Engineer: The target is a bacterial DUF5615 domain-containing protein, possibly just one domain of it. Its site spans a helical patch, neighboring strands and loops.

The target sequence is: MKILIDMNLPPRWVQVFAAESWEALHWSEVGAPTASDREIMAWAGDKGYVVFTHDLDFSALLAATQGEGPSVIQVRTQNVLPEAIGTLVINAMKQFQHELEKGALITIDPHRARSRILPFKT

The starting minibinder, of 67 residues, is: SEAMKRFYAKGVMNFAELLLSDAQSGEMEKEEALEHHEVILRNYGEVFTEAQRQRLEEILEEIRAVQ

Modelled complex:
């Protein structure tokens, strides 16, 4: 699994995902810190990365692209440090690994994770 | 372009309908659905037709009415 961590999450997540033998990059290693969410999503889709984010804008952008974007893991917790949510995040990514390969929105709350497959259907 | 606006509008309208369905079923907390709806309007408010804007207002009111 290849994971792109957006600018609003701590770079230490790279090490957390590497411990699971997953490739991970923080956006600060990839492109301009001023890059738009659209640019970040386009890069991730082209390179086969799942986007790991705290920003609700990525969920709306993913919906707008109708499943032509990469999968998104959206955290909805107040504390986003690996010490606080690392186990929850890793377990959710293992649980939904197949969905993440198909274009999915994974939402992680303090108590659970949910999956929706793209494109969203009415 | 108009074609891109229609493409984006279709996708985010489907998401808005999902927000309502999930809020009504209890799959999503009402406040979470309202946050997503706000993001849709903020980021995509200019891509919608008049009919789509009217439906989005209806969706908002229905989410608000969830117990």
């Amino acid at each position: 699994m290849k994971i792109l961590i957006d600018m609003n999450l701590p770079p230490r997540w790279v090490q957390v995902f590497a411990a699971e033998s997953w490739e991970a990059l923080h956006w600060s290693e990839v492109g301009a810190p001023t890059a738009s969410d659209r640019e970040i999503m386009a890069w991730a889709g082209d390179k086969g990365y799942v986007v790991f984010t705290h920003d609700l804008d990525f969920s709306a952008l993913l919906a707008a692209t109708q499943g032509e974007g990469p999968s998104v893991i959206q955290v909805r917790t107040q504390n986003v440090l690996p010490e606080a949510i690392g186990t929850l995040v890793i377990n959710a990514m293992k649980q939904f690994q197949h969905e993440l390969e198909k274009g999915a929105l994974i939402t992680i709350d303090p108590h659970r994770a949910r999956s929706r497959i793209l494109p969203f259907k009415t | 372009s108009e074609a891109m606006k229609r493409f984006y509008a279709k996708g985010v309208m489907n998401f808005a309908e999902l927000l309502l369905s999930d809020a009504q079923s209890g799959e999503m907390e009402k406040e979470e659905a309202l946050e997503h709806h706000e993001v849709i309007l903020r980021n995509y408010g200019e891509v919608f037709t008049e009919a789509q804007r009217q439906r989005l207002e209806e969706i908002l009111e229905e989410i608000r009415a969830v117990q």

How do they meet?

Analyst: The binder's first helix lies against target Ala63 through Gln66 and reaches the loop around Phe120. Its second covers target Leu56, Asp57 and Ala60 and offers glutamates to nearby arginines. All structures and effects on binding here are computed with a model, not measured.

Engineer: What does the first round's mutation, N43E in the second helix, do?

Analyst: Predicted affinity falls sharply. Binder Asn43 hydrogen-bonds to target Asp57, whereas the glutamate variant has no reliable placement. Repulsion between two carboxylates is a likely cause.

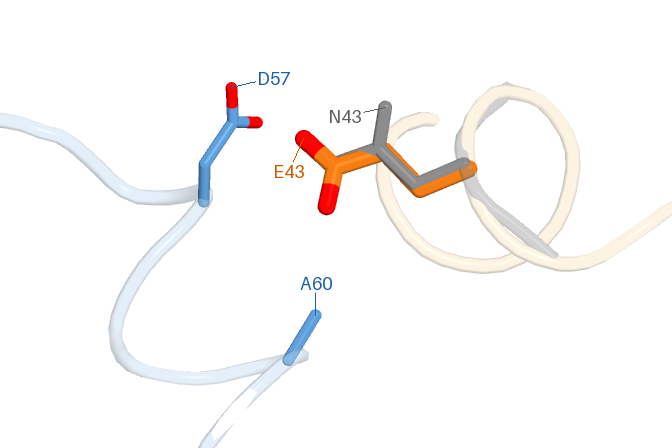
N43E overlaid on the earlier pose, with the old side chain gray, the new one orange, and target Asp57 and Ala60 blue. Here and below, any dashes link polar atoms that lie close in one sampled model; only those that persist from model to model count as bonds in the text.

Engineer: And F15W, in the first helix?

Analyst: The calculation strongly disfavors it. Binder Phe15 rests against target Ala63 and Phe120. With tryptophan the binding arrangement is uncertain, so no new contacts can explain the drop.

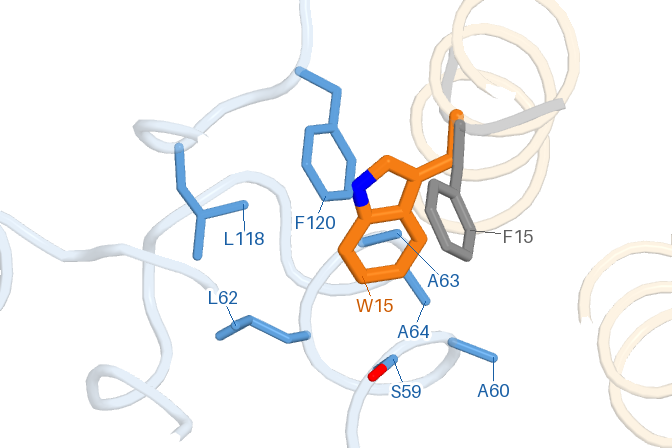
F15W overlaid on the earlier pose, near target Ala63 and Phe120.

Engineer: What about L18W, a turn further along?

Analyst: Computed binding is about the same, so the starting design stays. Binder Leu18 touches target Arg116 and Phe120; tryptophan meets Arg116, Leu118 and Pro119. Binder Asn14 and Phe15 each lose a contact with target Phe120, perhaps offsetting the new packing.

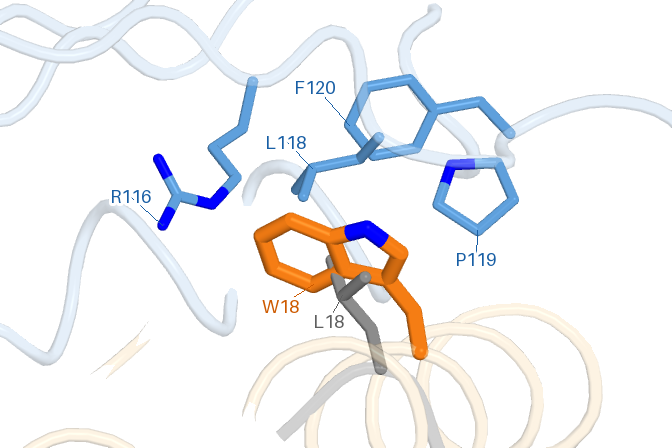
L18W with target Arg116, Leu118, Pro119 and Phe120.

Engineer: How does E32Y fare in the second helix?

Analyst: It is expected to reduce affinity. Binder Glu32 forms salt bridges with target Arg76 and Arg114, despite nearby Asp109. Tyrosine instead hydrogen-bonds to target Gln74 and lies against Arg76 and Thr107, while binder Asn14 loses its hold on target Phe120. The paired arginines probably prefer a negative partner.

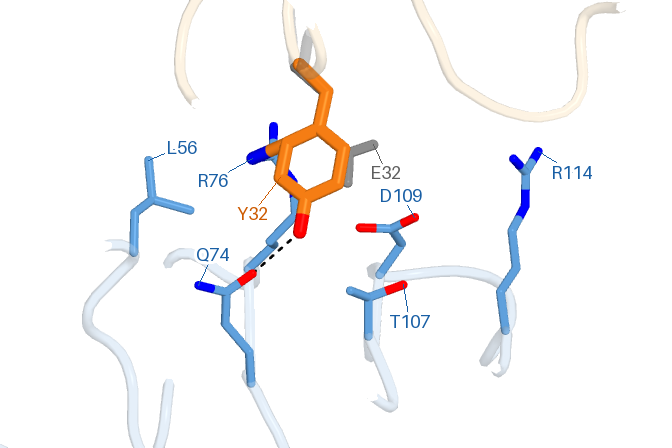
E32Y with target Gln74, Arg76, Thr107 and Arg114.

Engineer: And R42I, in the same helix?

Analyst: Computed binding goes down. Binder Arg42 makes a salt bridge with target Asp57, while the shorter, uncharged isoleucine finds no lasting partner. The lost charge pair plausibly accounts for the cost.

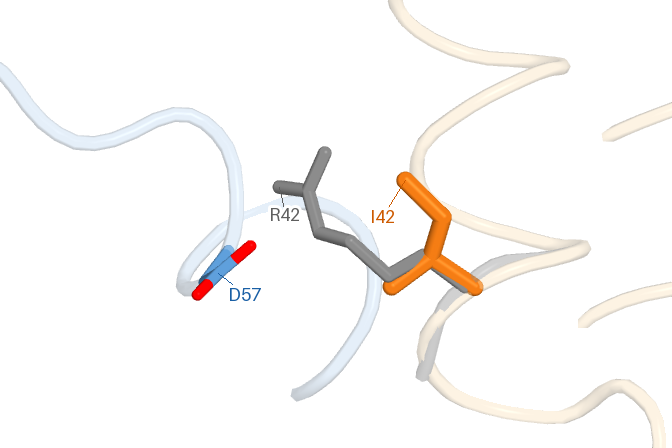
R42I beside target Asp57.

Engineer: Back in the first helix, what comes of N14H?

Analyst: Predicted affinity falls. Binder Asn14 hydrogen-bonds to the backbone of target Phe120 and nestles against that residue and Thr122. Histidine touches target Phe120 and Lys121 without the bond, suggesting its ring suits this loop less well.

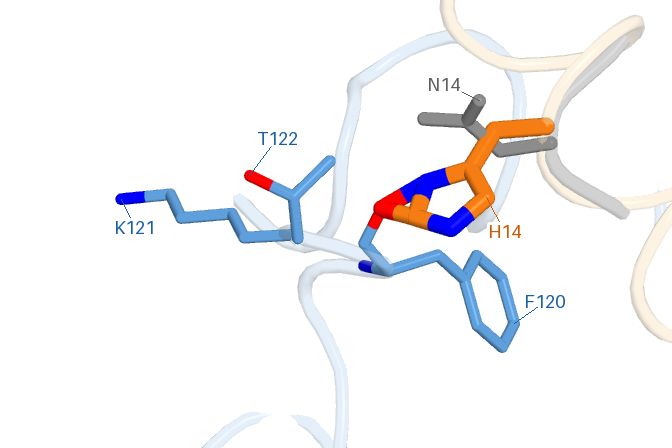
N14H with target Phe120, Lys121 and Thr122.

Engineer: And N14I?

Analyst: It is predicted to destabilize the complex severely. The asparagine's loop contacts give way to an uncertain binding arrangement. Together, these two rounds suggest that a compact polar side chain fits best beside the target's exposed backbone.

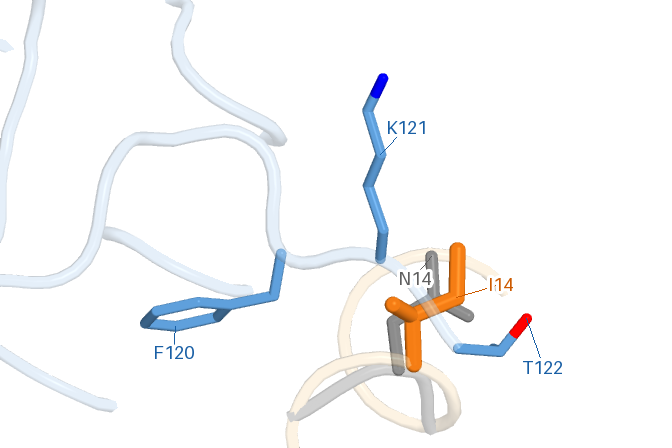
N14I overlaid on the earlier pose, near target Phe120, Lys121 and Thr122.

Engineer: What does Y44V do in the second helix?

Analyst: Computed binding goes down steeply. Binder Tyr44 covers target Ala60 and Ala64, and the valine variant cannot be placed with confidence. Alanines protrude so little that valine may be too short to reach them.

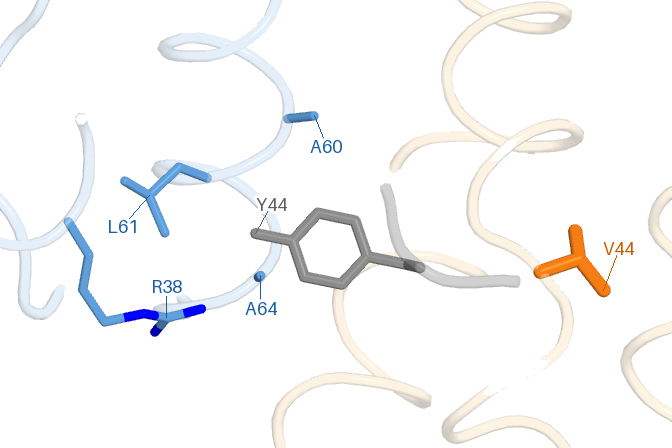
Y44V overlaid on the earlier pose, near target Ala60 and Ala64.

Engineer: How about F7R, early in the first helix?

Analyst: Predicted affinity rises, making this the best design so far. Binder Phe7 leans on target Thr65 and Gln66. Arginine keeps the backbone hydrogen bond to Gln66, bonds to Thr65's backbone and forms a salt bridge with target Glu68, although binder Asn14 loses contact with target Phe120. This polar edge seems to prefer a polar side chain.

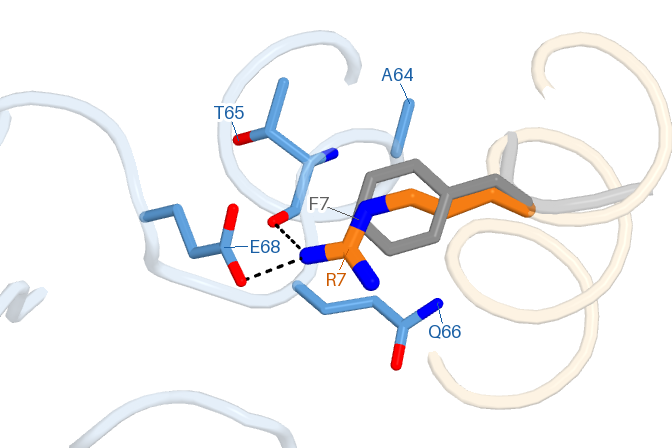
F7R with target Thr65, Gln66 and Glu68.

Engineer: With Arg7 in the binder, what does Y44F do?

Analyst: It is favored by the calculation and carried forward. Phenylalanine still covers target Ala60 and Ala64 and adds Arg38 and Leu61. Elsewhere, binder Val12 reaches target Ala63, and binder Phe15 and His36 engage target Ser59. Dropping the hydroxyl may let the ring settle differently among these neighbors.

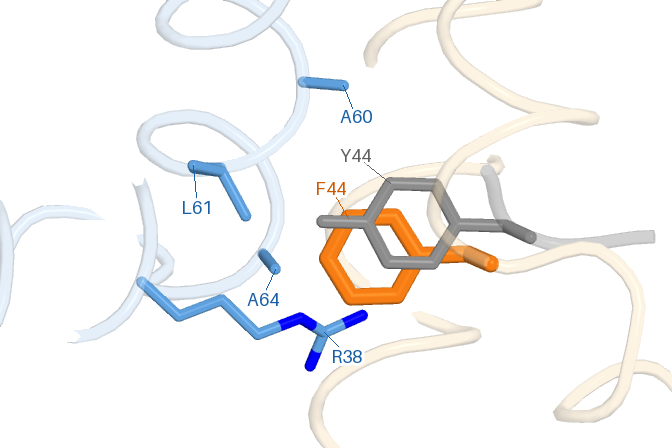
Y44F with target Arg38, Ala60, Leu61 and Ala64.

Engineer: What happens with L18G?

Analyst: Predicted affinity hardly moves, and leucine stays. Glycine gives up the packing against target Arg116 and only grazes Phe120. Binder Asn14 regains its Phe120 contacts, while binder Val12 loses target Ala63. Since tryptophan is also tolerated, size seems to matter little here.

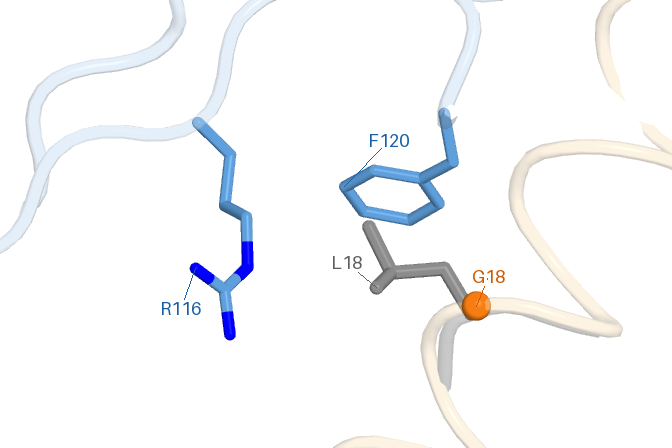
L18G with target Arg116 and Phe120.

Engineer: And F15W on the current design?

Analyst: Computed binding is essentially level, so phenylalanine remains. Here binder Phe15 touches target Ser59 and Ala63, while tryptophan meets Ala63, Leu105 and Phe120. The contrast with the second round suggests that room for a larger ring depends on the rest of the binder.

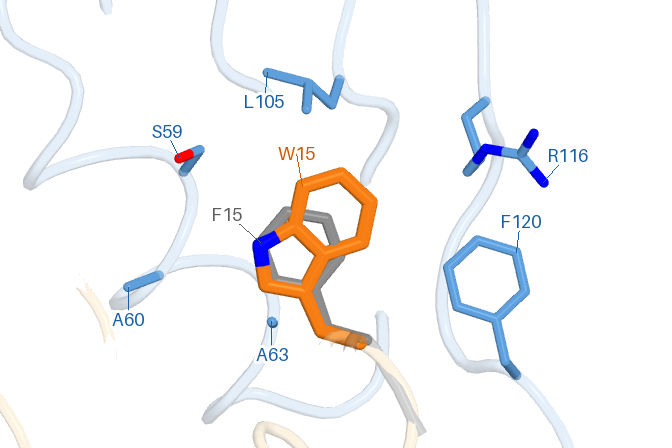
F15W with target Ser59, Ala63, Leu105 and Phe120.

Engineer: What about Y8Q, in the first helix?

Analyst: It is expected to enhance affinity and joins the best design so far. Both tyrosine and the smaller, more flexible glutamine rest against target Ala64, so the contacts leave the gain unexplained.

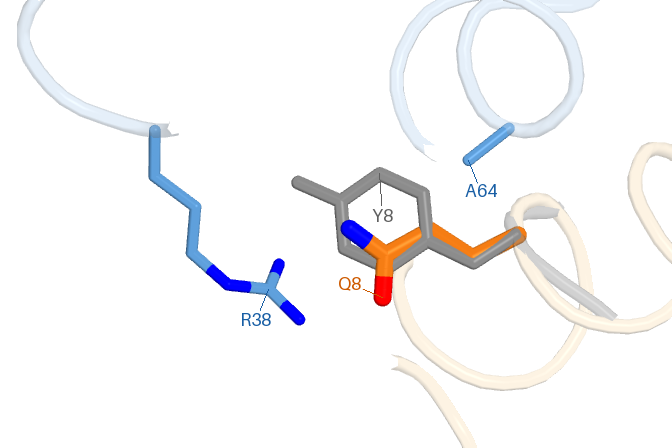
Y8Q with target Arg38 and Ala64.

Engineer: And V12K, one turn along?

Analyst: Predicted affinity falls a long way. Binder Val12 sits on target Ala63 and Ala64, and no dependable arrangement emerges with lysine. Burying a long, charged side chain against two methyl groups is probably costly.

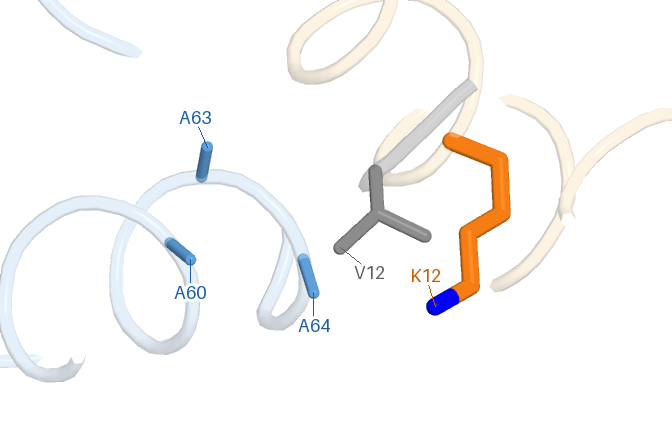
V12K overlaid on the earlier pose, near target Ala60, Ala63 and Ala64.

Engineer: How does N43L turn out?

Analyst: It is predicted to stabilize the complex and is kept. Leucine trades the asparagine's hydrogen bond to target Asp57 for packing against Asp57 and Leu61, retaining a backbone bond to target Arg38. The added nonpolar contact may outweigh that loss, along with the lost contacts of binder Val12 and His36 with target Ala63 and Ser59, respectively.

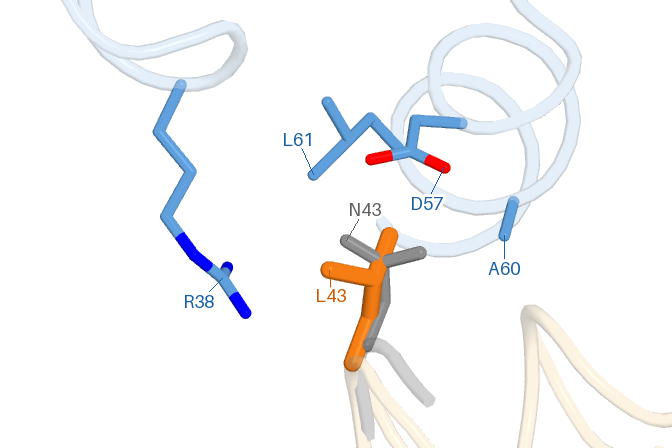
N43L with target Arg38, Asp57 and Leu61.

Engineer: What if F44Y restores the tyrosine?

Analyst: The calculation has no clear preference, so binder Phe44 stays. Both rings cover target Ala60, Leu61 and Ala64, and tyrosine adds packing and a hydrogen bond with target Arg38. The ring appears to be what matters, with the hydroxyl's effect depending on its surroundings.

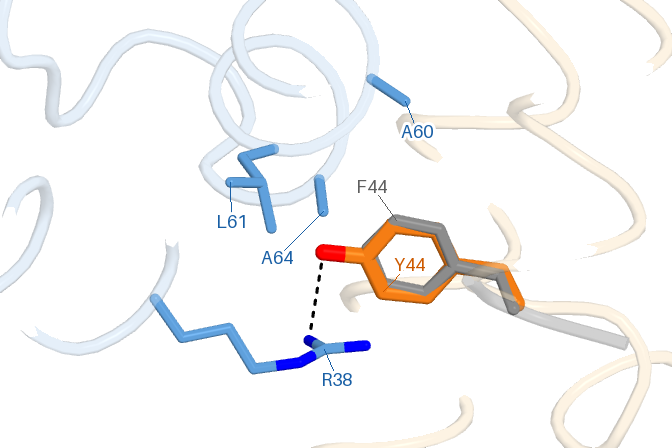
F44Y with target Arg38, Ala60, Leu61 and Ala64.

Engineer: What does R7Q do?

Analyst: Computed binding holds about steady, and arginine is retained. Glutamine keeps only the backbone hydrogen bond to target Gln66, so the arginine's links to target Thr65 and Glu68 look dispensable.

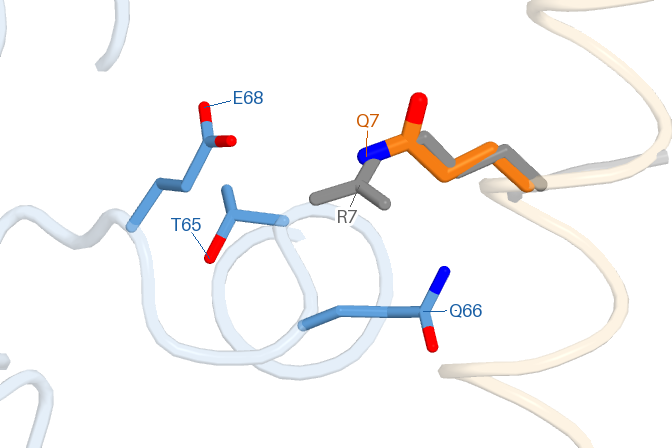
R7Q with target Thr65, Gln66 and Glu68.

Engineer: And R7N?

Analyst: Predicted affinity is again little changed, leaving arginine in place. Asparagine lacks the salt bridge but bonds to target Gln66 through both backbone and side chain, and binder His36 regains its bond to target Ser59. The earlier gain at this position may owe more to polarity than to charge.

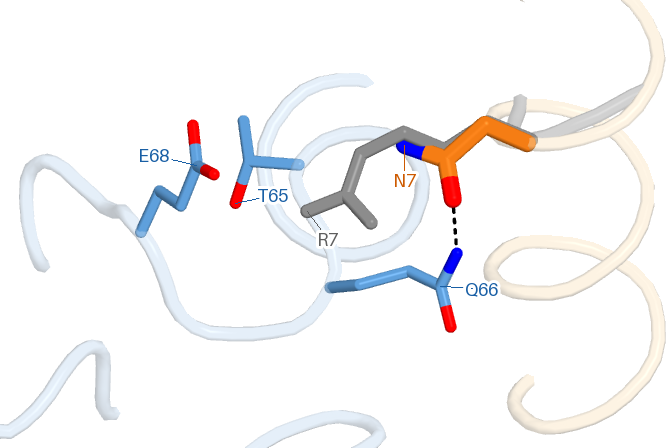
R7N with target Thr65, Gln66 and Glu68.

Engineer: Which design is best overall?

Analyst: F7R+Y8Q+N43L+Y44F, with a confidently modelled interface and predicted affinity far above the start. Its sequence is: SEAMKRRQAKGVMNFAELLLSDAQSGEMEKEEALEHHEVILRLFGEVFTEAQRQRLEEILEEIRAVQ

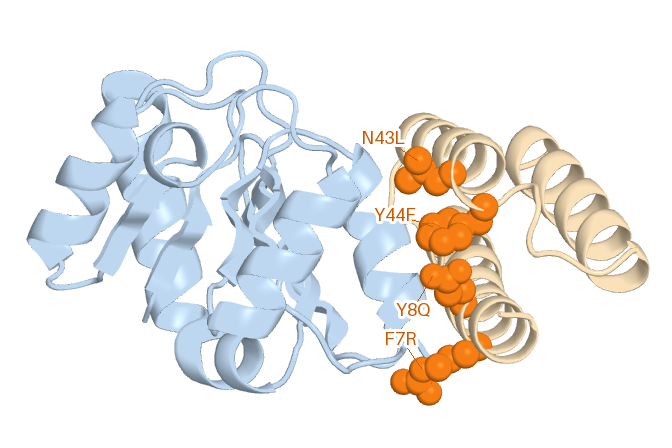
The final complex, with the target pale blue, the binder pale orange and the side chains of F7R+Y8Q+N43L+Y44F as orange spheres.

Engineer: So what does this target want from a binder?

Analyst: The predictions favor nonpolar cover over target Ala60, Leu61, Ala63 and Ala64, supplied by binder Val12, Phe15, Leu43 and an aromatic ring at 44. Around that patch they favor complementary charges, with binder Glu32 facing target Arg76 and Arg114, and binder Arg42 facing target Asp57. On the binder's first helix they prefer a polar residue at 7, glutamine over tyrosine at 8 and asparagine at 14, while 18 tolerates very different sizes.

The binder changes they disfavor are lysine at 12, glutamate at 43, valine at 44, histidine or isoleucine at 14, and giving up the salt bridges at 32 or 42. Tryptophan at 15 is at best neutral for computed binding, so phenylalanine is the safer ring there.